Interviewer: The target is an antibiotic biosynthesis monooxygenase from an unclassified Limnohabitans: MTQQAHLRPAIPVFVVLAEFVVKEGMLEVFLAHAFDDAQSSLAKEPGCLQFDVLRSSDHPNGVLFYEVYQSRQAFEEHLKTPHVDKFRAILSEHVQVERPVRTLQRLSPVPT

The starting design is a 65-residue minibinder: SPPPTYSYLINAARLDKALDEHYADDSPEEMEAKKAEYEGLFDMLVEKFGPEEALKIVKEMLKKQ

Predicted starting complex, target first:
């Protein structure tokens, strides 16, 4: 049987990529807020499956969020939480540039 | 229009929540019409002032109704 060669459609996960260029001198503070948002999302949102805060190897002050949700609606609920509102409040003072958010459907198996 | 930023998405979601609360007694059709009007205004304000200031302006307008 070749079941491993065919992904079974289940409820597909909804992936969000958010990229920031943090203002000079503000990376440490931005990351503290980012970690708080990530940890709160994982602890308080059943629909948040993964939330990685990644630092770019190539871009000074580049940070990427790799977020995984059970569905688009779970991401929409995430955006309405108090901890995301807390994160929202610091963006203008700490972030120089945001790239457009990308949303994707993960086709590979969900990691355990 | 260009794909949104994270700041836009967060502030747009906060607007959606505020509109749900403000128009909670309206029919679904009336609420959707109001959302369309305020979302259009929000997008124009985002262009000029950014999403955080746009949200503040729209929420202040809602308080005056």
């Amino acid at each position: 049987m070749t079941q491993q060669a065919h992904l079974r459609p289940a409820i597909p996960v909804f992936v969000v990529l958010a990229e920031f260029v943090v203002k000079e001198g503000m990376l440490e503070v931005f990351l503290a807020h980012a970690f708080d948002d990530a940890q709160s999302s994982l602890a308080k949102e059943p629909g948040c499956l993964q939330f990685d805060v990644l630092r770019s190897s190539d871009h000074p002050n580049g940070v990427l969020f790799y977020e995984v949700y059970q569905s688009r609606q779970a991401f929409e609920e995430h955006l309405k939480t108090p901890h995301v509102d807390k994160f929202r409040a610091i963006l203008s003072e700490h972030v120089q540039v945001e790239r457009p958010v990308r949303t994707l459907q993960r086709l590979s198996p969900v990691p355990t | 229009s260009p794909p949104p930023t994270y700041s836009y998405l967060i502030n747009a979601a906060r607007l959606d929540k505020a509109l749900d609360e403000h128009y909670a007694d309206d029919s679904p059709e009336e609420m959707e019409a109001k959302k369309a009007e305020y979302e259009g205004l929000f997008d124009m304000l985002v262009e000029k002032f950014g999403p955080e200031e746009a949200l503040k302006i729209v929420k202040e307008m809602l308080k005056k109704q």

How does it sit?

Designer: Its first helix lies against the target's helix residues from Phe75 to Arg88, and its opening loop runs beside the target's Glu98 to Val101. Binder Tyr6 reaches in among the target's Ala18, Phe20, Phe87 and Val101. Every structure and binding verdict here comes from computation, not experiment.

Interviewer: Take tryptophan in place of binder Ile10, methionine in place of Ala13 and phenylalanine in place of Glu52. Ile10 touches the target's Val84 and Arg88, Ala13 its Leu79 and Lys80, and Glu52 pairs with Arg88. Is predicted binding tighter or looser?

Designer: Looser than the starting design, our incumbent. Trp10 hydrogen-bonds to target Asp85 but leaves Val84, Met13 trades Lys80 for Glu76, and Phe52 meets Arg88 without a salt bridge. No single swap can be blamed.

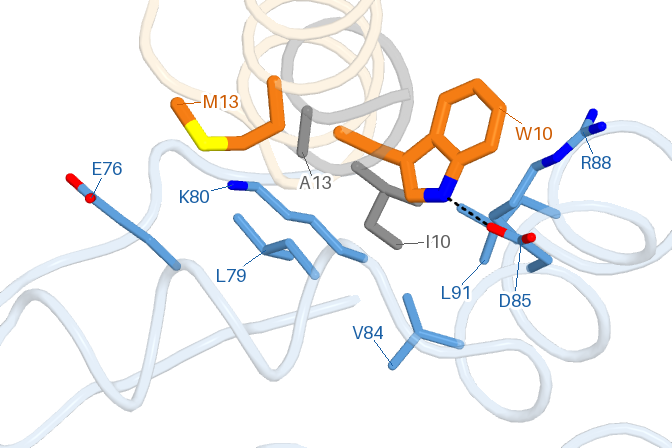
Tryptophan at 10 and methionine at 13 near target Leu79, Val84 and Arg88, with old side chains gray, new ones orange and target residues blue. Dashes in these pictures mark polar contacts in a single prediction; a bond that most other predictions lack is treated as absent in the text.

Interviewer: Binder Tyr6 also hydrogen-bonds to the target's Glu67 and His78. Tell me whether phenylalanine in place of Tyr6 affects binding.

Designer: It seems to: predicted binding weakens. The ring keeps most of its nonpolar neighbours, but both side-chain hydrogen bonds vanish, suggesting that the hydroxyl matters.

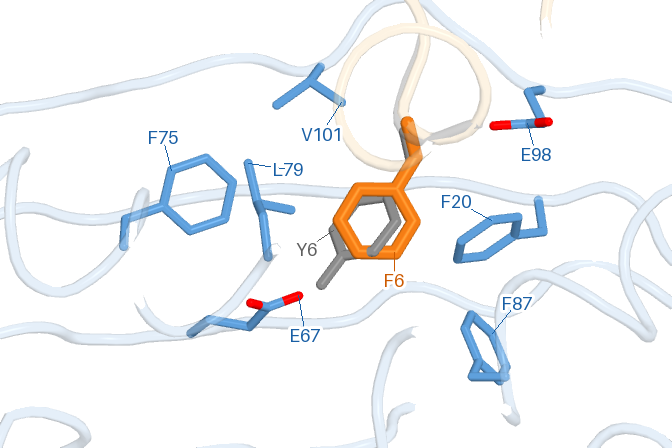
Phenylalanine at 6 among target Phe20, Glu67 and Phe87.

Interviewer: Describe the affinity change with serine in place of Pro3, lysine in place of Arg14 and isoleucine in place of Asp16. Pro3 touches target Pro100, Arg14 bonds to target Asp85 and the Lys80 backbone, and Asp16 pairs with Lys80.

Designer: Predicted affinity falls. Ser3 keeps its contact, but Ile16 has no lasting partner. Lys14 retains the salt bridge, loses the backbone bond and sits near the target's positive Arg88. Several changes could contribute.

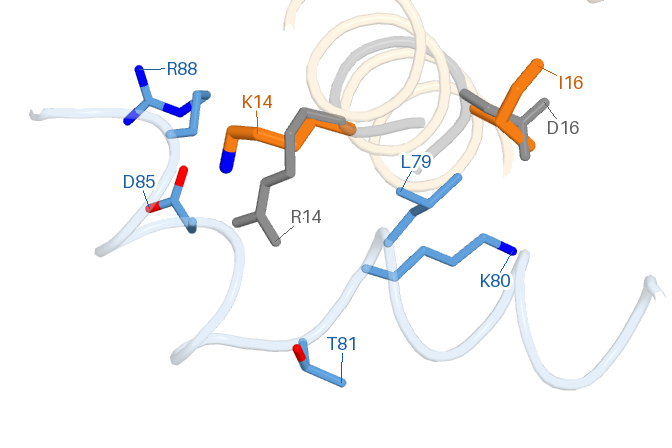
Lysine at 14 and isoleucine at 16 beside target Lys80, Asp85 and Arg88.

Interviewer: With glutamate in place of Ile10, which rests against target Val84 and Arg88, is binding tighter or looser?

Designer: Far looser in the prediction, which finds no reliable bound arrangement. Burying a charge against valine is probably costly, even with an arginine nearby.

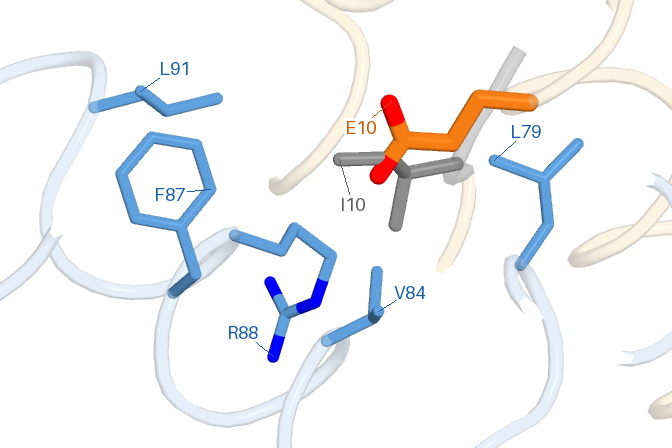
Glutamate at 10, overlaid on the incumbent's pose, near target Val84 and Arg88.

Interviewer: Consider aspartate in place of Thr5, tyrosine in place of Ser7 and serine in place of Lys17. Thr5 touches target Glu98, Ser7 hydrogen-bonds to it, and Lys17 grazes target Lys80. Does binding change?

Designer: Predicted binding weakens. Tyr7 reaches target Arg88 and Leu91 but loses the side-chain bond to Glu98, while Asp5 brings a like charge beside that glutamate. Either could hurt. Ser17 stays marginal.

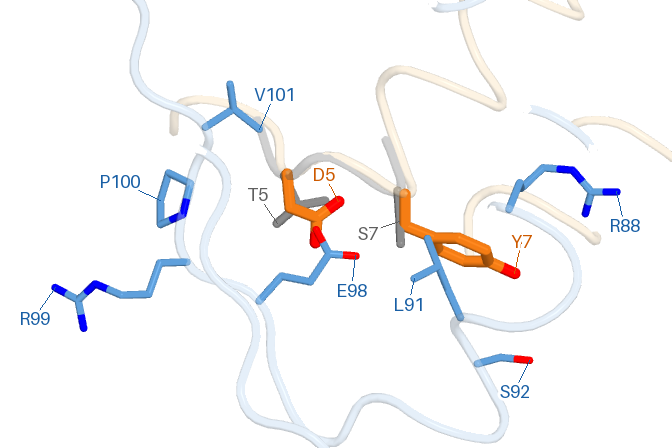
Aspartate at 5 and tyrosine at 7 near target Arg88, Leu91 and Glu98.

Interviewer: What does alanine in place of Lys63, which has no lasting target contact, do to affinity?

Designer: Predicted affinity holds steady. Alanine makes no contact either, so the position seems peripheral. The incumbent stays.

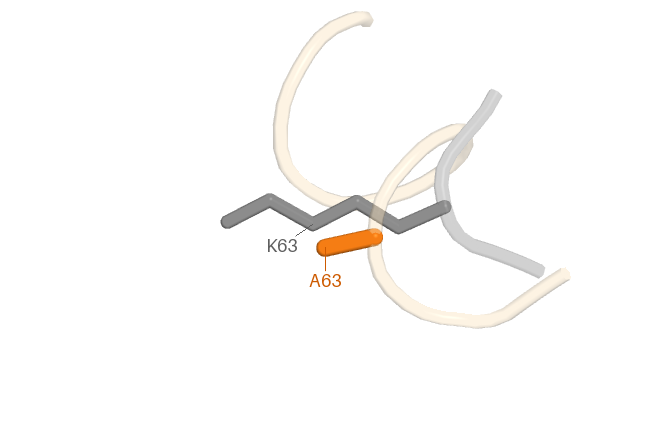
Alanine at 63, with no target residue close enough to draw.

Interviewer: Is binding tighter or looser with isoleucine in place of Tyr6, the ring bonded to target Glu67 and His78?

Designer: Looser, as modelled. Isoleucine keeps the backbone bond to target Glu98, but its side chain touches only Phe20 and Val101. It apparently underfills the pocket, and it has no hydroxyl.

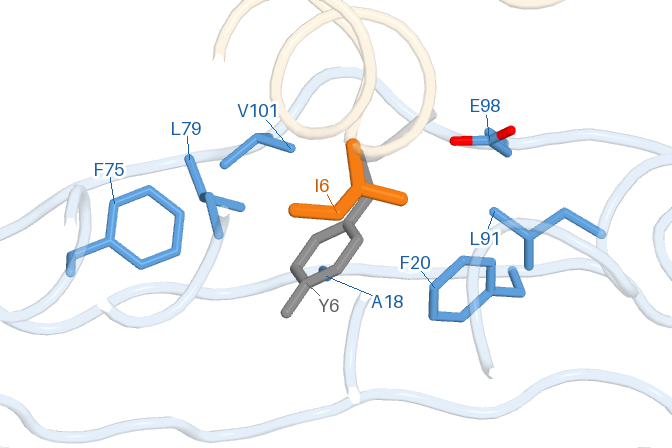
Isoleucine at 6 near target Phe20 and Val101.

Interviewer: Tell me whether binding responds to asparagine in place of Thr5, aspartate in place of Asn11 and tryptophan in place of Arg14. The originals meet the target's Glu98, Arg88, and Lys80 and Asp85, respectively.

Designer: Predicted binding weakens sharply. No dependable pose emerges, so there are no contacts to explain why.

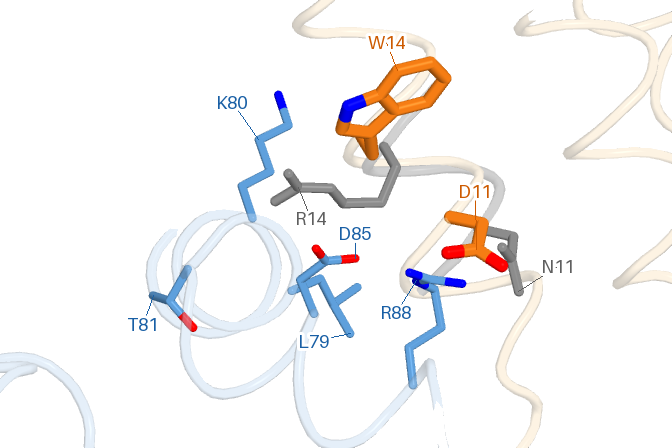
Tryptophan at 14 and aspartate at 11, overlaid on the incumbent's pose, near target Asp85 and Arg88.

Interviewer: Describe the effect of aspartate in place of Arg14, the partner of target Asp85 and Lys80.

Designer: Predicted affinity falls. The old contacts disappear and Asp14 faces the negative Asp85, so repulsion is a likely cause.

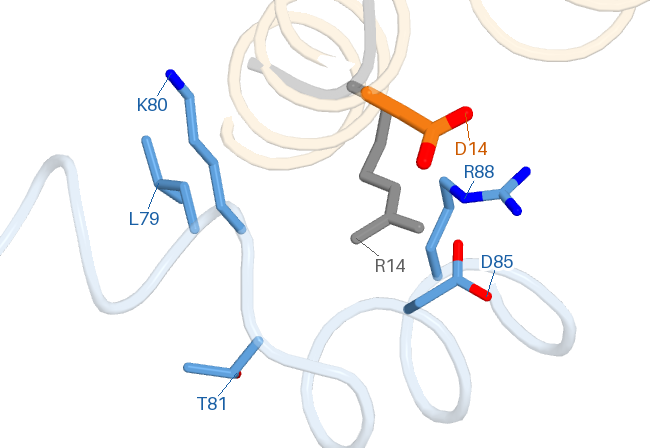
Aspartate at 14 near target Lys80 and Asp85.

Interviewer: And tryptophan in place of Tyr6, in the target pocket lined by Phe20, Glu67 and His78: tighter or looser?

Designer: Much looser, by prediction. Tryptophan touches plenty of the pocket but bonds to neither Glu67 nor His78. Binder Leu9 and Asn11 also lose contacts, hinting that its bulk shifts the helix.

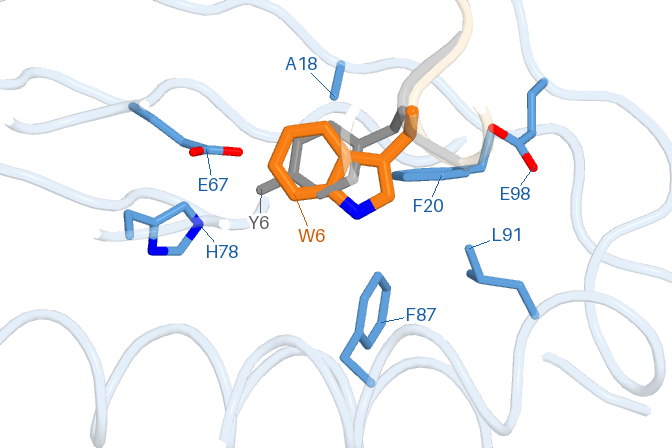
Tryptophan at 6 among target Phe20, Glu67, His78 and Phe87.

Interviewer: Take histidine in place of Tyr6, asparagine in place of Arg14 and tryptophan in place of Asp16. Tyr6 occupies that pocket, while the others form salt bridges with target Asp85 and Lys80. Is binding affected?

Designer: Predicted binding weakens greatly. His6 touches just target Phe20 and Phe87, missing Glu67 and His78. Asn14 hydrogen-bonds to Asp85, and Trp16 finds no stable partner. Losing tyrosine probably contributes, given the single swaps there.

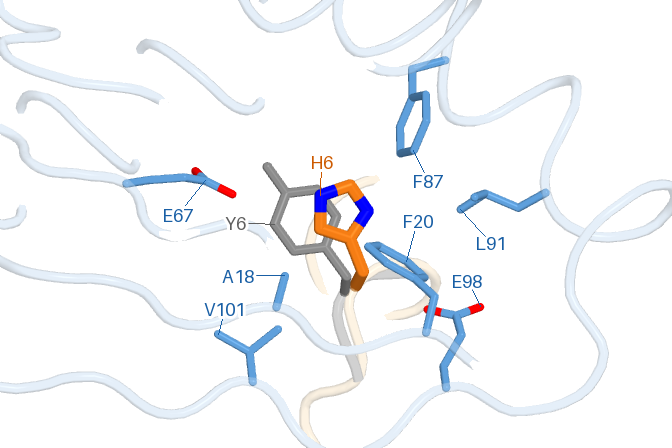
Histidine at 6 near target Phe20, Glu67 and Phe87.

Interviewer: How does affinity change with glutamine in place of Ile10, glutamine in place of Lys17 and glutamate in place of Asp20? Ile10 contacts target Val84 and Arg88; the others only brush target Lys80.

Designer: Predicted affinity falls. Gln10 keeps both neighbours, Gln17 bonds to the Lys80 backbone, and Glu20 remains marginal. Binder Ser7 loses its side-chain bond to target Glu98. Polarity at 10 may be unwelcome, but that swap isn't isolated.

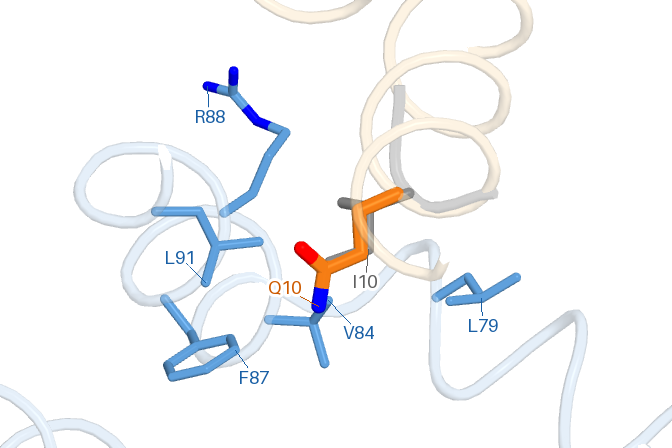
Glutamine at 10 near target Val84 and Arg88.

Interviewer: Tighter or looser with tyrosine in place of Thr5, lysine in place of Ser7 and glutamate in place of Arg14? Thr5 and Ser7 meet target Glu98, and Arg14 pairs with target Asp85.

Designer: Predicted to be looser. Tyr5 spreads along target Glu98 to Pro100, but Lys7 lacks serine's side-chain bond, and binder Tyr6 loses target Glu67. Glu14 puts a negative charge by Asp85, plausibly repeating aspartate's problem.

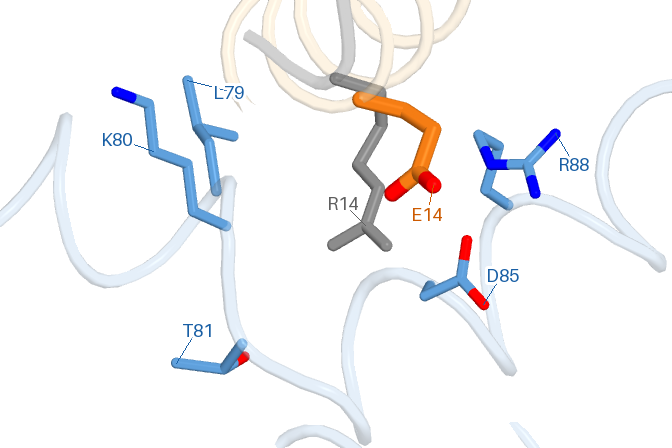
Glutamate at 14 near target Asp85 and Arg88.

Interviewer: Tell me whether methionine in place of Arg14, with its bonds to target Asp85 and Lys80, affects binding.

Designer: It seems to: predicted binding improves, making this the incumbent. Met14 lies against Lys80 and Asp85, and binder Lys17 now bonds to the Lys80 backbone. Binder Glu52 loses its salt bridge to target Arg88. A flexible, uncharged chain may suit this spot because it covers the surface without adding charge among the target's mixed charges.

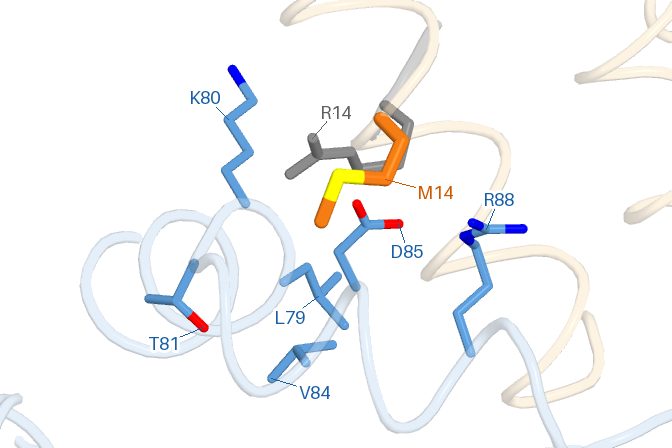
Methionine at 14 near target Lys80 and Asp85.

Interviewer: Describe the affinity change from arginine in place of Ser7, tyrosine in place of Leu9 and valine in place of Asp20. Ser7's backbone bonds to target Glu98, Leu9 touches target Phe75, Leu79 and Val101, and Asp20 skims target Lys80.

Designer: Predicted affinity falls steeply, although Arg7 gains a salt bridge with Glu98 and Tyr9 keeps leucine's neighbours. Val20 has no lasting contact, and binder Tyr6, Asn11 and Met14 each shed one. Crowding is possible, but the contacts don't explain so large a drop.

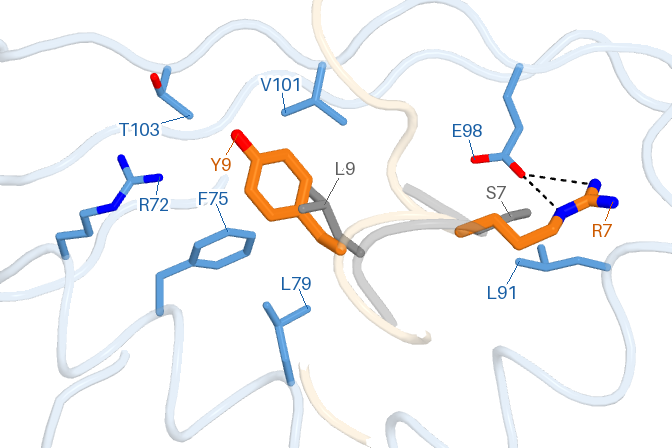
Tyrosine at 9 and arginine at 7 near target Phe75, Leu79 and Glu98.

Interviewer: Is binding tighter or looser with asparagine in place of Asp16, the salt-bridge partner of target Lys80?

Designer: Neither; it is predicted to bind about as well. Asn16 hydrogen-bonds to Lys80, so the charge appears dispensable. The incumbent keeps aspartate.

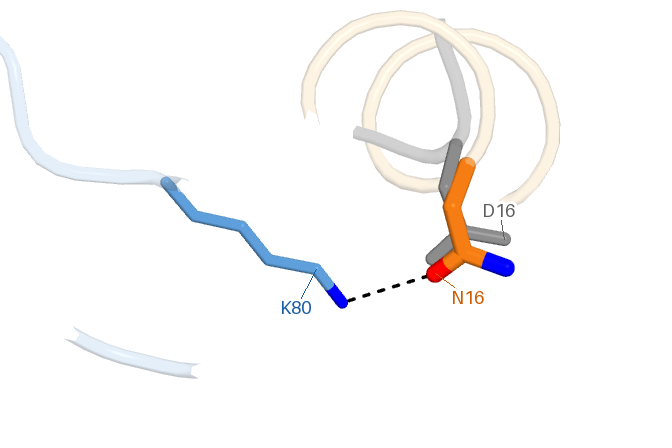
Asparagine at 16 beside target Lys80.

Interviewer: Consider phenylalanine in place of Pro4, alanine in place of Glu32 and lysine in place of Glu52. Pro4 shares a backbone bond with target Val101, Glu32 has no lasting contact, and Glu52 now bonds to target Ser92. Does binding change?

Designer: Predicted binding improves, and all three swaps carry forward. Phe4 keeps the backbone bond, Ala32 stays off the target, and Lys52 rests against target Ala89, bonding to its backbone. That new contact may help, but no swap is tested alone.

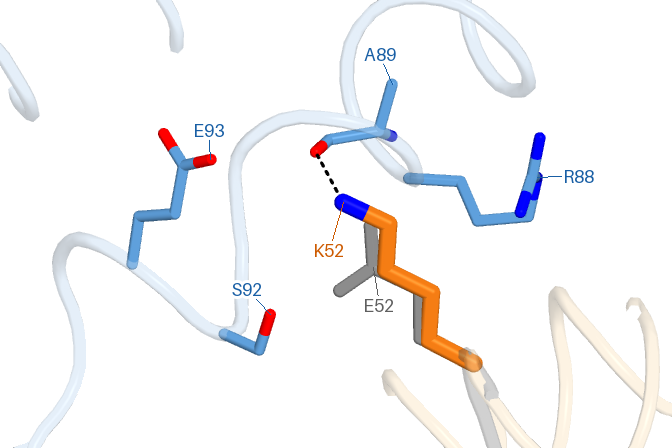
Lysine at 52 near target Arg88, Ala89 and Ser92.

Interviewer: Which design is best overall?

Designer: That one, with Phe4, Met14, Ala32 and Lys52. Its interface is confidently modelled, and it is predicted to bind better than the start: SPPFTYSYLINAAMLDKALDEHYADDSPEEMAAKKAEYEGLFDMLVEKFGPKEALKIVKEMLKKQ

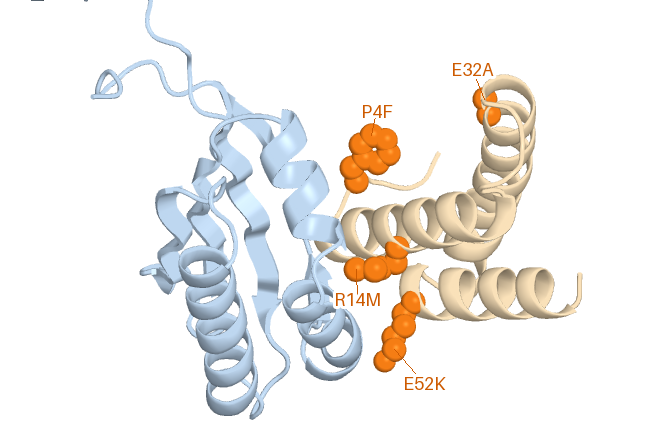
The final complex, target pale blue and binder pale orange, with side chains that differ from the start as orange spheres.

Interviewer: What does this target want from a binder?

Designer: The predictions favor tyrosine at binder position 6, with its ring among the target's Phe20, Phe87 and Val101 and its hydroxyl reaching Glu67 and His78. They favor isoleucine at 10 against target Val84, methionine at 14 across target Lys80 and Asp85, and aspartate or asparagine at 16. The best design also keeps backbone bonds from positions 4, 6 and 7 to target Val101 and Glu98. Serine at 7, leucine at 9 and lysine at 52 are reasonable choices, though supported only by combined swaps. The predictions argue against replacing Tyr6 and against negative charge at 10 or 14, and they show that an added salt bridge need not make a design better.